The target is large ribosomal subunit protein uL18 from Protochlamydia amoebophila.

Target sequence: MINQANKTAKLRVKRAVRVRKHLRGTGLKPRLCVVKSNSHIQAQLIDDETGTTLGGTATFAKEYRNTEFCKKNKASARKLGEQIAEIAKSKNIKEVVFDRGPFKYHGILAELANAARAGGLQF

Starting antibody Fv, with heavy (HC) and light (LC) chains each numbered sequentially: VH: QVQLVQSGAEVKKPGASVKVSCKGSGYTSDQYELHWVRQAPGQRLEWIGEIDVPYDRKKYNQKFKGRVTLTVDISASTAYMELSSLRSEDTAVYYCARNIGPTSDQMEIWGQGTLVTVSS VL: DVVMTQSPLSLPVTPGEPASISCRSSQSLLDDEDYNLLNWYLQKPGQSPQLLIYGASKRASGVPDRFSGSGSGTDFTLKISRVEAEDVGVYYCMQDLHVPYTFGQGTKVEIK

The two are predicted to dock like this:
């Protein structure tokens, strides 16, 4: 039916950003998304309203190649936390919504979060 | 302080359903995991499942497969556990419990418990 | 399911004495960062459980330093250096690495 197609199109325009139900970031208070893989850590500042990444850092990024910060460990996590805080500061971002994903809060995740807070991010 | 207050005791017949509520107060964030745990008389604690609220992600103890539904009304700060097809073995005190904040993942805050009695 | 086995199941104590509770798991509780997902709870008479120890050895907020946890992998211990009357209740170890999360049988600590 034509009504169903029209309703779906409107909903898709309003929902272009695929975000978690109750964990949304904005340009002023973006979502700090942290992902751990087997070998790497990634952190991003995400504006869920516009569907854009405001900034990010990861252990697999070129600037960390051939450094002590290219692996999944606490030193790298701390460095990424410091870096994400600096990125946020350059964009006048003080608060974030912390998104740890499916990961338990300890070890590497905690080191990154603590370093980000030490760098001035509030969450 | 974050507090959890549960609905009152229930008496049910076998085959019925029960829906226990867990109302929170003092929340500074909707980033929390909410667990349900029960304790039959004289028995150990038994984990029923959890809902990770920001992700709407649910995990269930397979023992309760198909009988348990976990939901949350964020605007009311209230979580619900519905257990269907009740049996006498489901007689227990049912607890809700949650972590204190987004940088913690332990069952730190507990409701007072809700006694559900299933008798024929 | 991971089976959690506590010993002893009953522990009568005299105030001022130390107490020790053992917990063994049927599977390793170490995750990929060598963190032990082993917790200890106390359920005082007529009360809800309360968290004492998490990560095998870390005290929860407000827990007195007479409580300590140790162990790794499959073998864990909760110690109370000087038992006080307020410490009576049932102590449970609990693992939250493997779904479903599971508790031990409980150790009832009481004043003799």
């Amino acid at each position: 039916m034509i009504n169903q197609a029209n309703k779906t199109a409107k909903l898709r325009v309003k929902r272009a950003v695929r975000v978690r139900k109750h964990l949304r970031g904005t340009g002023l208070k973006p979502r700090l998304c942290v992902v751990k893989s087997n070998s790497h850590i990634q952190a991003q500042l995400i504006d869920d309203e516009t569907g854009t990444t405001l900034g990010g850092t990861a252990t697999f990024a070129k600037e960390y190649r051939n450094t002590e910060f290219c692996k999944k460990n606490k030193a790298s996590a701390r460095k990424l936390g410091e870096q994400i805080a600096e990125i946020a500061k350059s964009k006048n971002i003080k608060e974030v919504v912390f998104d740890r994903g499916p990961f338990k809060y300890h070890g590497i995740l905690a080191e990154l979060a603590n370093a980000a807070r030490a760098g001035g991010l509030q969450f | 302080q974050v507090q959890l207050v549960q609905s009152g005791a229930e008496v049910k017949k076998p085959g019925a359903s029960v829906k226990v509520s867990c109302k929170g107060s003092g929340y500074t964030s909707d980033q929390y995991e909410l667990h349900w745990v029960r304790q039959a008389p004289g028995q150990r604690l038994e984990w029923i499942g959890e809902i990770d609220v920001p992700y709407d992600r649910k995990k269930y103890n397979q023992k309760f497969k198909g009988r348990v539904t976990l939901t949350v009304d964020i605007s009311a700060s209230t979580a619900y556990m519905e257990l269907s097809s009740l049996r006498s073995e489901d007689t227990a005190v049912y607890y809700c419990a949650r972590n204190i904040g987004p940088t913690s993942d332990q069952m730190e805050i507990w409701g007072q418990g809700t006694l559900v009695t299933v008798s024929s | 399911d991971v089976v959690m086995t506590q010993s002893p199941l009953s522990l009568p104590v005299t105030p001022g004495e130390p107490a020790s509770i053992s917990c063994r798991s049927s599977q390793s509780l170490l995750d990929d960062e060598d963190y032990n997902l082993l917790n200890w709870y106390l359920q005082k008479p007529g009360q809800s459980p309360q968290l004492l120890i998490y990560g095998a050895s870390k005290r929860a907020s407000g827990v007195p330093d007479r409580f300590s946890g140790s162990g790794s992998g499959t073998d864990f211990t909760l110690k109370i250096s000087r038992v006080e009357a307020e410490d009576v209740g049932v102590y449970y170890c609990m693992q939250d690495l493997h779904v479903p999360y599971t508790f031990g049988q409980g150790t009832k600590v009481e004043i003799k």

All structures and binding effects described here are predicted by computation, and none has been measured.

Step 1 is LC D31->Y, replacing an aspartate that hydrogen-bonds to target H106. The result is a predicted loss, and the starting design remains the parent sequence. The variant cannot be placed reliably on the target, so either the added bulk or the missing charge could be responsible.

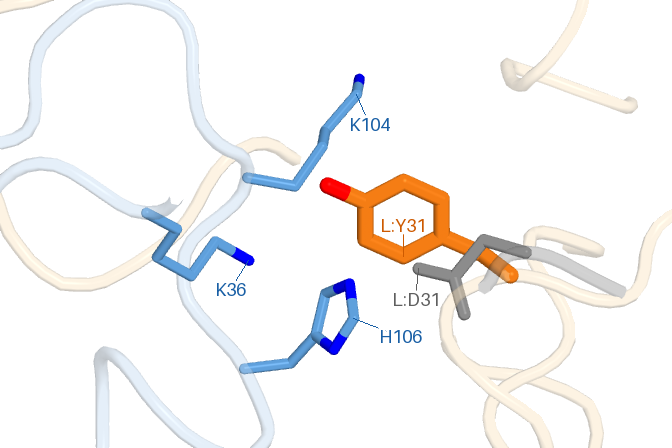
LC D31->Y overlaid on the parent pose near target K36, K104 and H106, with the old side chain gray, the new one orange and target residues blue. Only one of the repeated predictions is pictured each time, with dashes for its possible hydrogen bonds; some don't hold up in repeat predictions, and the text doesn't count them.

Step 2, LC E33->I, changes a glutamate that forms a salt bridge with target K36, rests against target I108 and hydrogen-bonds to its backbone. A loss is predicted, and the mutation is dropped. No dependable pose emerges, but isoleucine can make neither polar interaction, which is a plausible cause.

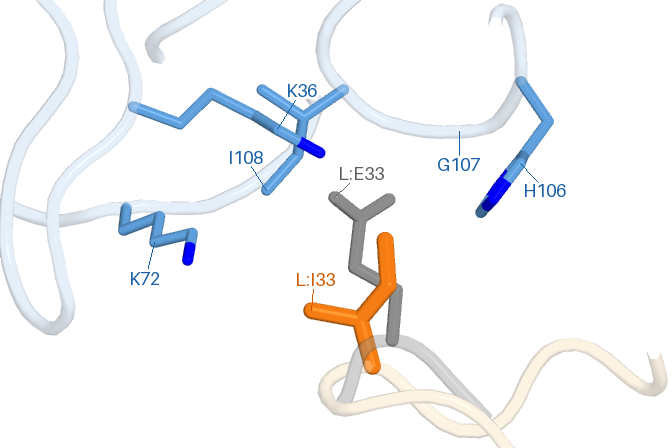
LC E33->I overlaid on the parent pose, with target K36, K72, H106, G107 and I108.

In step 3, HC D56->G removes a side chain that lies against target K21. This gives a predicted gain and becomes the parent sequence. Glycine makes no lasting contact, but its neighbors adjust: HC Y55 reaches target V19 and HC R57 bonds to the backbone of target P102, while some other contacts lapse. A more flexible loop may settle more easily here.

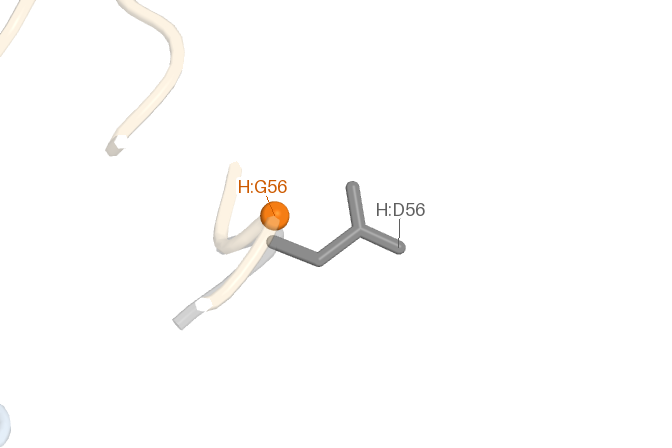
HC D56->G with the old binder overlaid on the new pose and no target residue near enough to draw.

Step 4 makes HC P54->I, where the proline currently touches target H22. The mutation is kept as a predicted gain. Isoleucine packs against target V19 and L23, suggesting that its branched side chain suits this hydrophobic patch in the present pose.

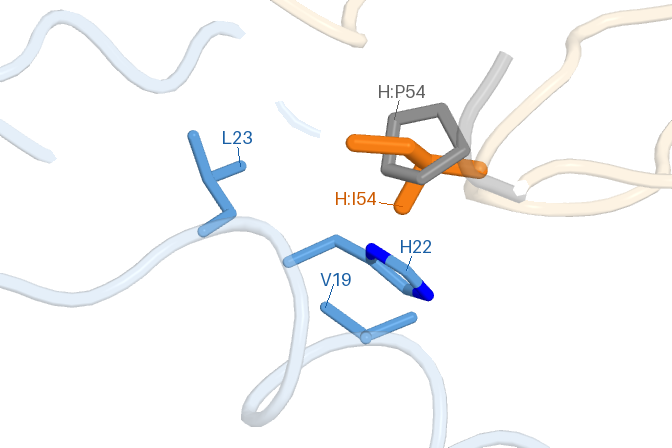
HC P54->I beside target V19, H22 and L23.

Step 5, HC Q31->N, shortens an amide that leans on target R100 and hydrogen-bonds to the target backbone at F98 and R100. It brings a predicted loss, so glutamine stays. Asparagine only grazes target L23, R100 and G101, and is probably too short to make those bonds from this pose.

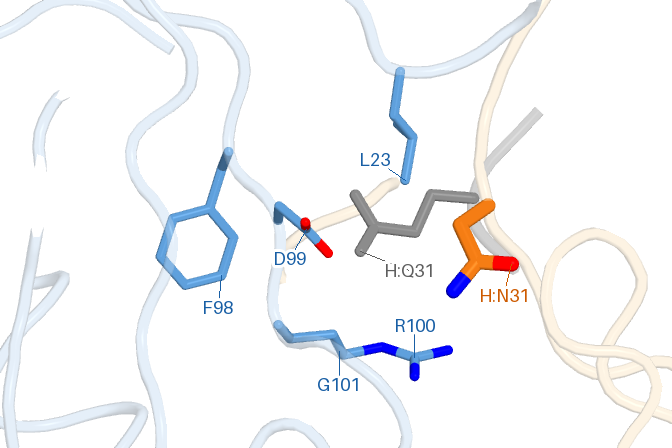
HC Q31->N with target L23, F98, D99, R100 and G101.

Step 6 is LC E33->Q, at the glutamate that engages target K36 and I108. The prediction is a loss, and the parent sequence stands. Glutamine still rests on target I108 but lacks the salt bridge and the backbone hydrogen bond. Because its size is nearly the same, charge looks important, consistent with the isoleucine result.

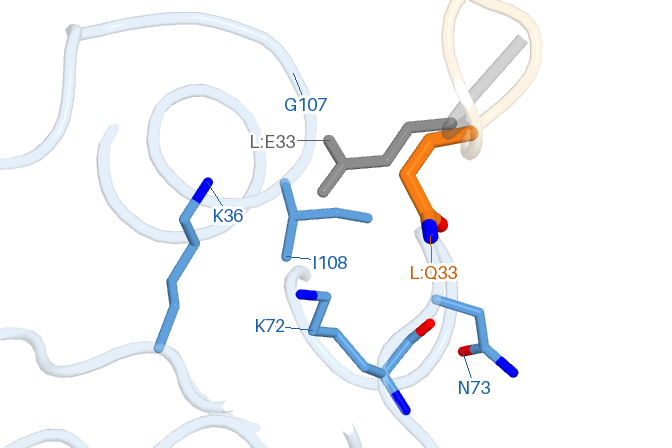
LC E33->Q among target K36, K72, N73, G107 and I108.

In step 7, HC E50->D shortens an acid paired with target K104. Predicted binding is essentially unchanged, and the mutation is not adopted. Aspartate holds no stable contact, and the bridge from HC E33 to target R100 also goes. HC K59 no longer sits near the like-charged target K104, which may offset the cost.

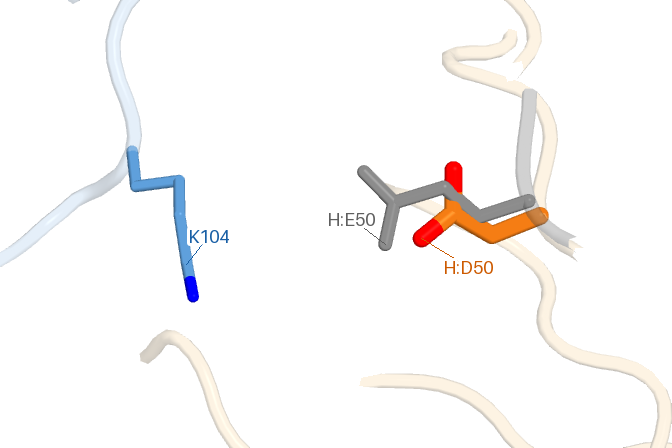
HC E50->D next to target K104.

Step 8 combines HC Q31->N + HC E33->N + HC Y55->F. The glutamine bonds to the target backbone at F98 and R100, and the glutamate pairs with target R100 and touches K104. The tyrosine contacts target V19, L23, G101 and P102 and hydrogen-bonds to D99. Together the mutations yield a predicted gain, and all are carried forward.

The pose shifts. HC F55 now packs against target R31, V97 and D99, HC R57 forms a salt bridge with target D99, and HC P102 meets target F98. Both asparagines make only glancing contact. The new seating may explain the gain, but this step cannot credit any single mutation.

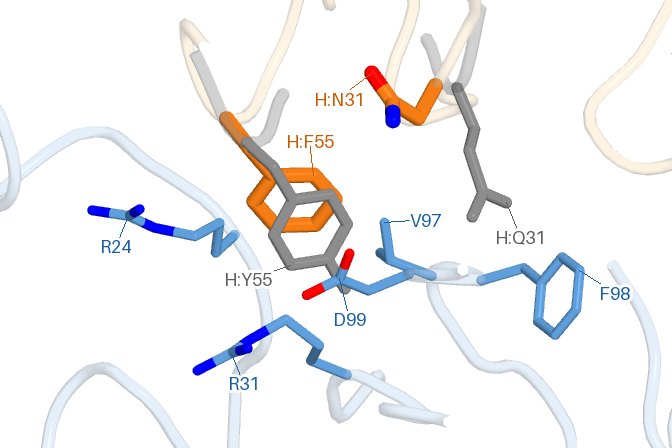
HC Y55->F + HC Q31->N with the old binder overlaid on the new pose, near target R24, R31, V97, F98 and D99.

Step 9, HC F55->Y, returns the hydroxyl to the ring lying against target R31, V97 and D99. A predicted loss follows, so phenylalanine remains. The pose moves again: tyrosine contacts target R18, V19 and G101 and hydrogen-bonds to D99, while HC R57 loses its bridge to that aspartate. The hydroxyl appears to steer the loop into a less favorable seat.

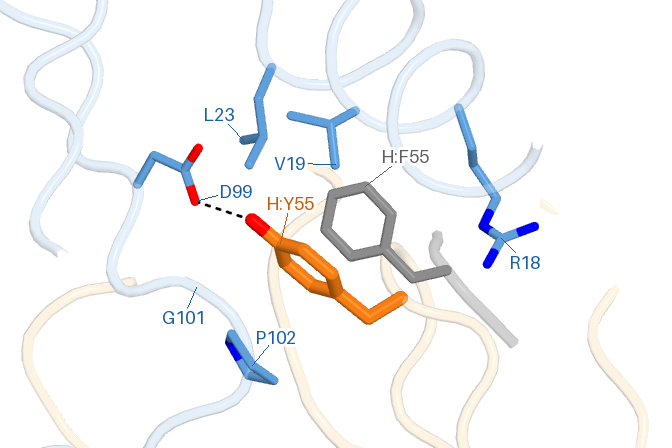
HC F55->Y with the old binder overlaid on the new pose, near target R18, V19, L23, D99, G101 and P102.

Step 10 is LC D31->N, neutralizing the hydrogen-bond partner of target H106. The predicted loss is large, and aspartate is retained. Asparagine keeps the bond, and although LC Y35 slips off target G107, the contacts hardly explain so big an effect. Since tyrosine also loses here, attraction between the acid and this lysine-rich surface is a reasonable inference.

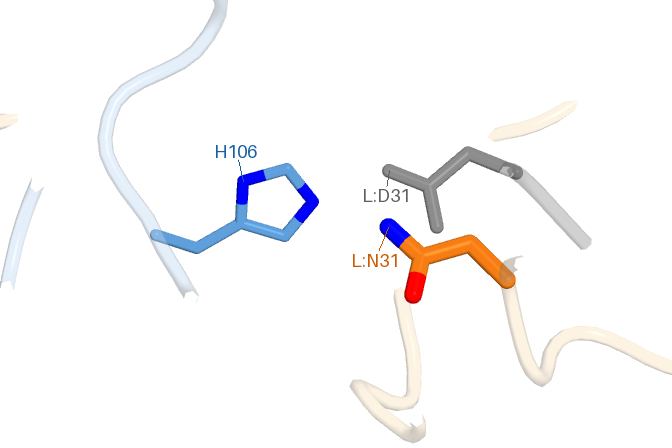
LC D31->N beside target H106.

In step 11, HC I54->P replaces an isoleucine that now touches target R24. This reversion is a predicted gain and enters the parent sequence. Proline merely brushes target H22 and V97, but HC F55 adds contact with target F98. Isoleucine's earlier advantage probably depends on the hydrophobic patch it leaves in step 8, whereas proline may now help position the neighboring ring.

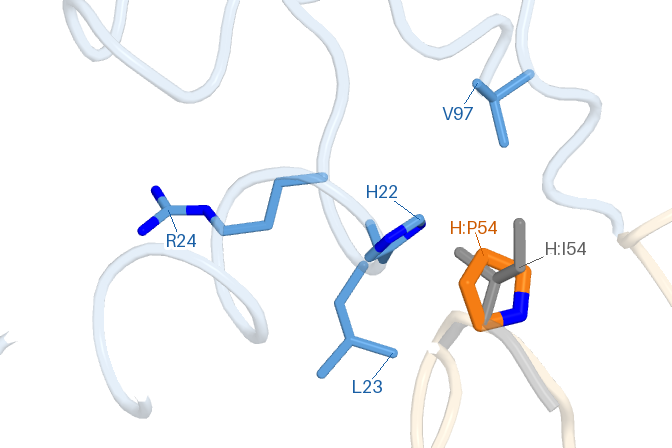
HC I54->P with target H22, L23, R24 and V97.

Step 12, HC D105->I, removes an aspartate that pairs with target R100, lies against target K104 and Y105, and bonds to the latter's backbone. Neither gain nor loss is predicted, and the parent sequence is kept. Isoleucine finds no consistent partner and other polar contacts disappear, though HC N33 gains a hydrogen bond to target R100. The contacts do not account for this tolerance.

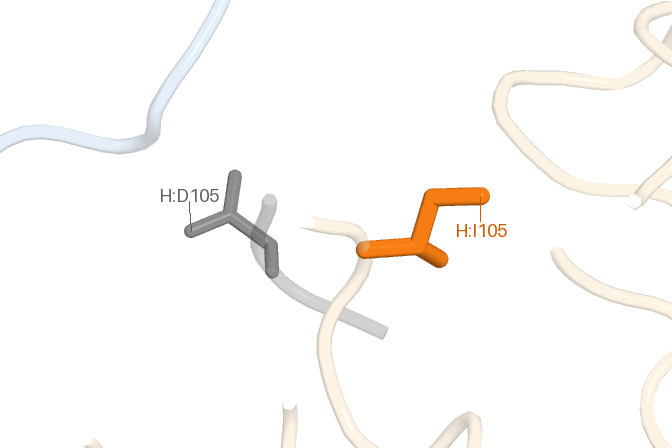
HC D105->I with the old binder overlaid on the new pose and no target residue within drawing range.

Step 13 makes HC N33->D at an asparagine that just reaches target R100. Predicted binding holds level, so asparagine stays. Aspartate does form a salt bridge with that arginine, but the cost of stripping water from the charges may cancel the benefit.

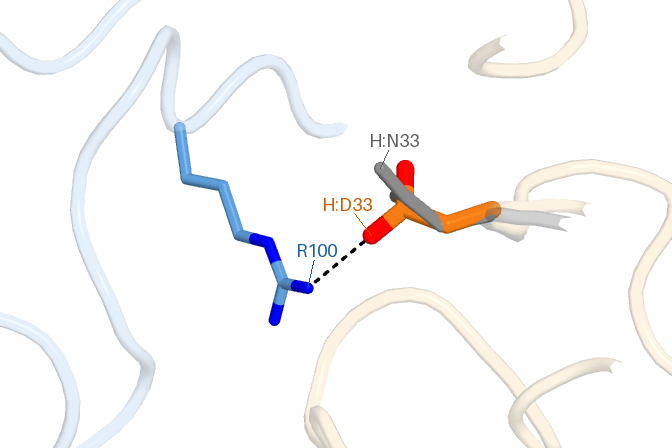
HC N33->D facing target R100.

Step 14 is HC T103->M. The threonine sits against target Y105, R117 and F123 and hydrogen-bonds to the arginine. The prediction shows no clear change, and threonine is retained. Methionine keeps the packing and adds target A113, perhaps making up for the hydrogen bond it gives up.

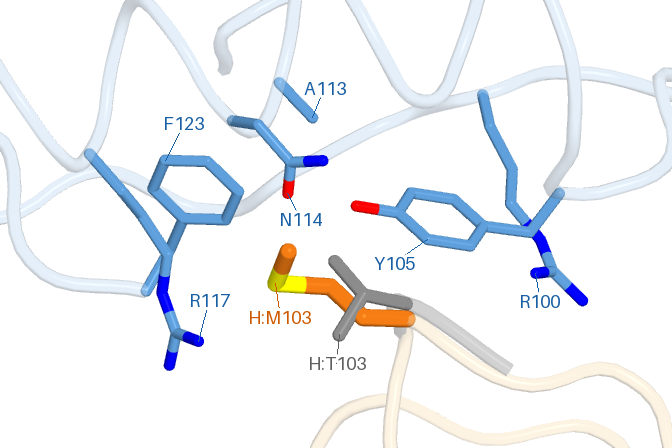
HC T103->M among target R100, Y105, A113, N114, R117 and F123.

In step 15, HC F55->L replaces the ring nestled against target L23, R31, V97, F98 and D99. A large predicted loss rules it out. Leucine reaches only target L23 and G101, and the bridge from HC R57 to target D99 breaks. This site seems to need a broad, flat ring, with hydrophobicity alone insufficient.

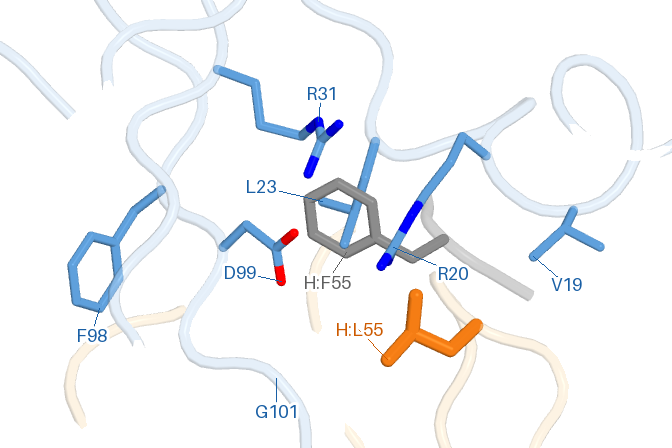
HC F55->L with target V19, R20, L23, R31, F98, D99 and G101.

Step 16 combines HC P54->I + HC T103->P + LC E33->D. Beforehand, the proline skims target H22 and V97, the threonine engages target Y105, R117 and F123, and the glutamate holds target K36 and the H106 to I108 stretch. The set produces a predicted loss and is discarded.

HC I54 touches target R24 and V97, HC P103 contacts target Y105 and A110, and LC D33 preserves the glutamate's interactions. The backbones of HC P102 and HC S104 lose their bonds to target R100. Proline may distort that loop, and isoleucine undoes step 11, but their shares cannot be separated.

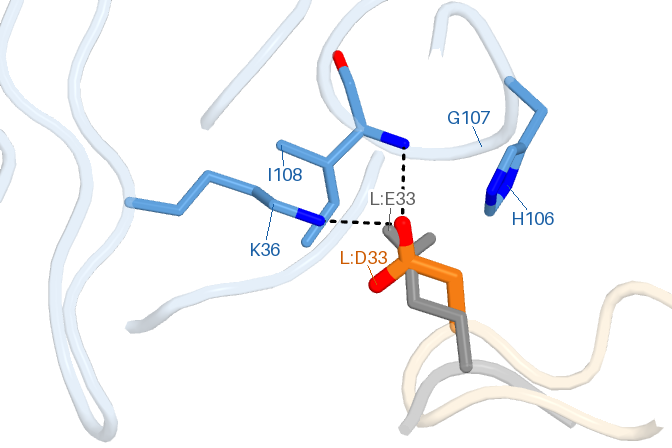
LC E33->D with target K36, H106, G107 and I108.

Step 17, HC N31->V, changes an asparagine that now hydrogen-bonds to the backbone of target F98. Predicted binding is about the same, leaving the parent sequence in place. Valine lightly touches target V97 and F98, so the bond seems to contribute little in this pose.

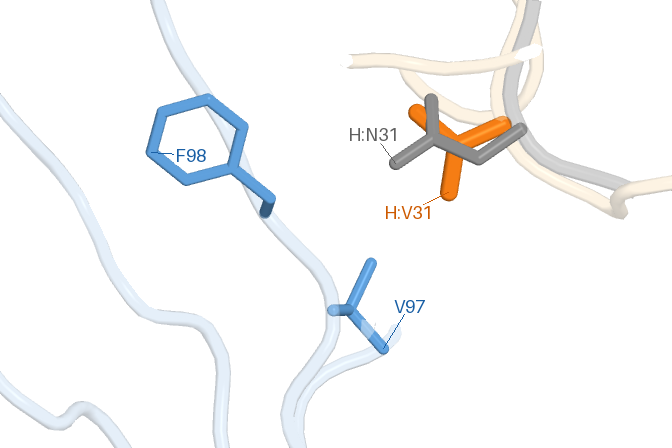
HC N31->V beside target V97 and F98.

The best design is the parent sequence from step 11, carrying HC Q31->N + HC E33->N + HC Y55->F + HC D56->G. It shows a large predicted gain over the start, with moderate confidence in its modelled interface.

Final sequence: VH: QVQLVQSGAEVKKPGASVKVSCKGSGYTSDNYNLHWVRQAPGQRLEWIGEIDVPFGRKKYNQKFKGRVTLTVDISASTAYMELSSLRSEDTAVYYCARNIGPTSDQMEIWGQGTLVTVSS VL: DVVMTQSPLSLPVTPGEPASISCRSSQSLLDDEDYNLLNWYLQKPGQSPQLLIYGASKRASGVPDRFSGSGSGTDFTLKISRVEAEDVGVYYCMQDLHVPYTFGQGTKVEIK

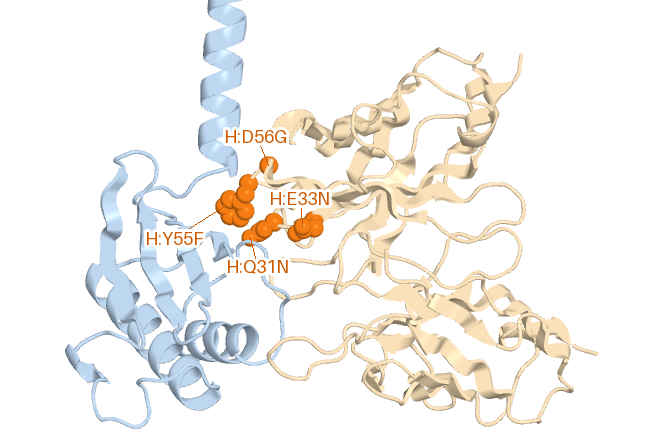
The final complex, with the target pale blue, the binder pale orange and side chains that differ from the start as orange spheres.

Against this target, the predictions favor an aromatic anchor together with an acidic loop. The anchor is phenylalanine at HC 55, seated on target L23, R31 and V97 to D99, with HC R57 bridging to target D99. Proline at HC 54 and glycine at HC 56 flank it and probably help through loop shape. The acidic loop places LC D31 at target H106 and LC E33 at target K36 and the I108 backbone. LC D32 and LC D96 also pair with target K72 and K104, respectively, though neither is tested.

In the final pose, HC 31, 33, 103 and 105 each tolerate a substitution without improving, so an extra contact there is no assurance of a gain. The predictions argue against removing the charge at LC 31 or LC 33, putting leucine or tyrosine at HC 55, and keeping isoleucine at HC 54 once the phenylalanine is seated.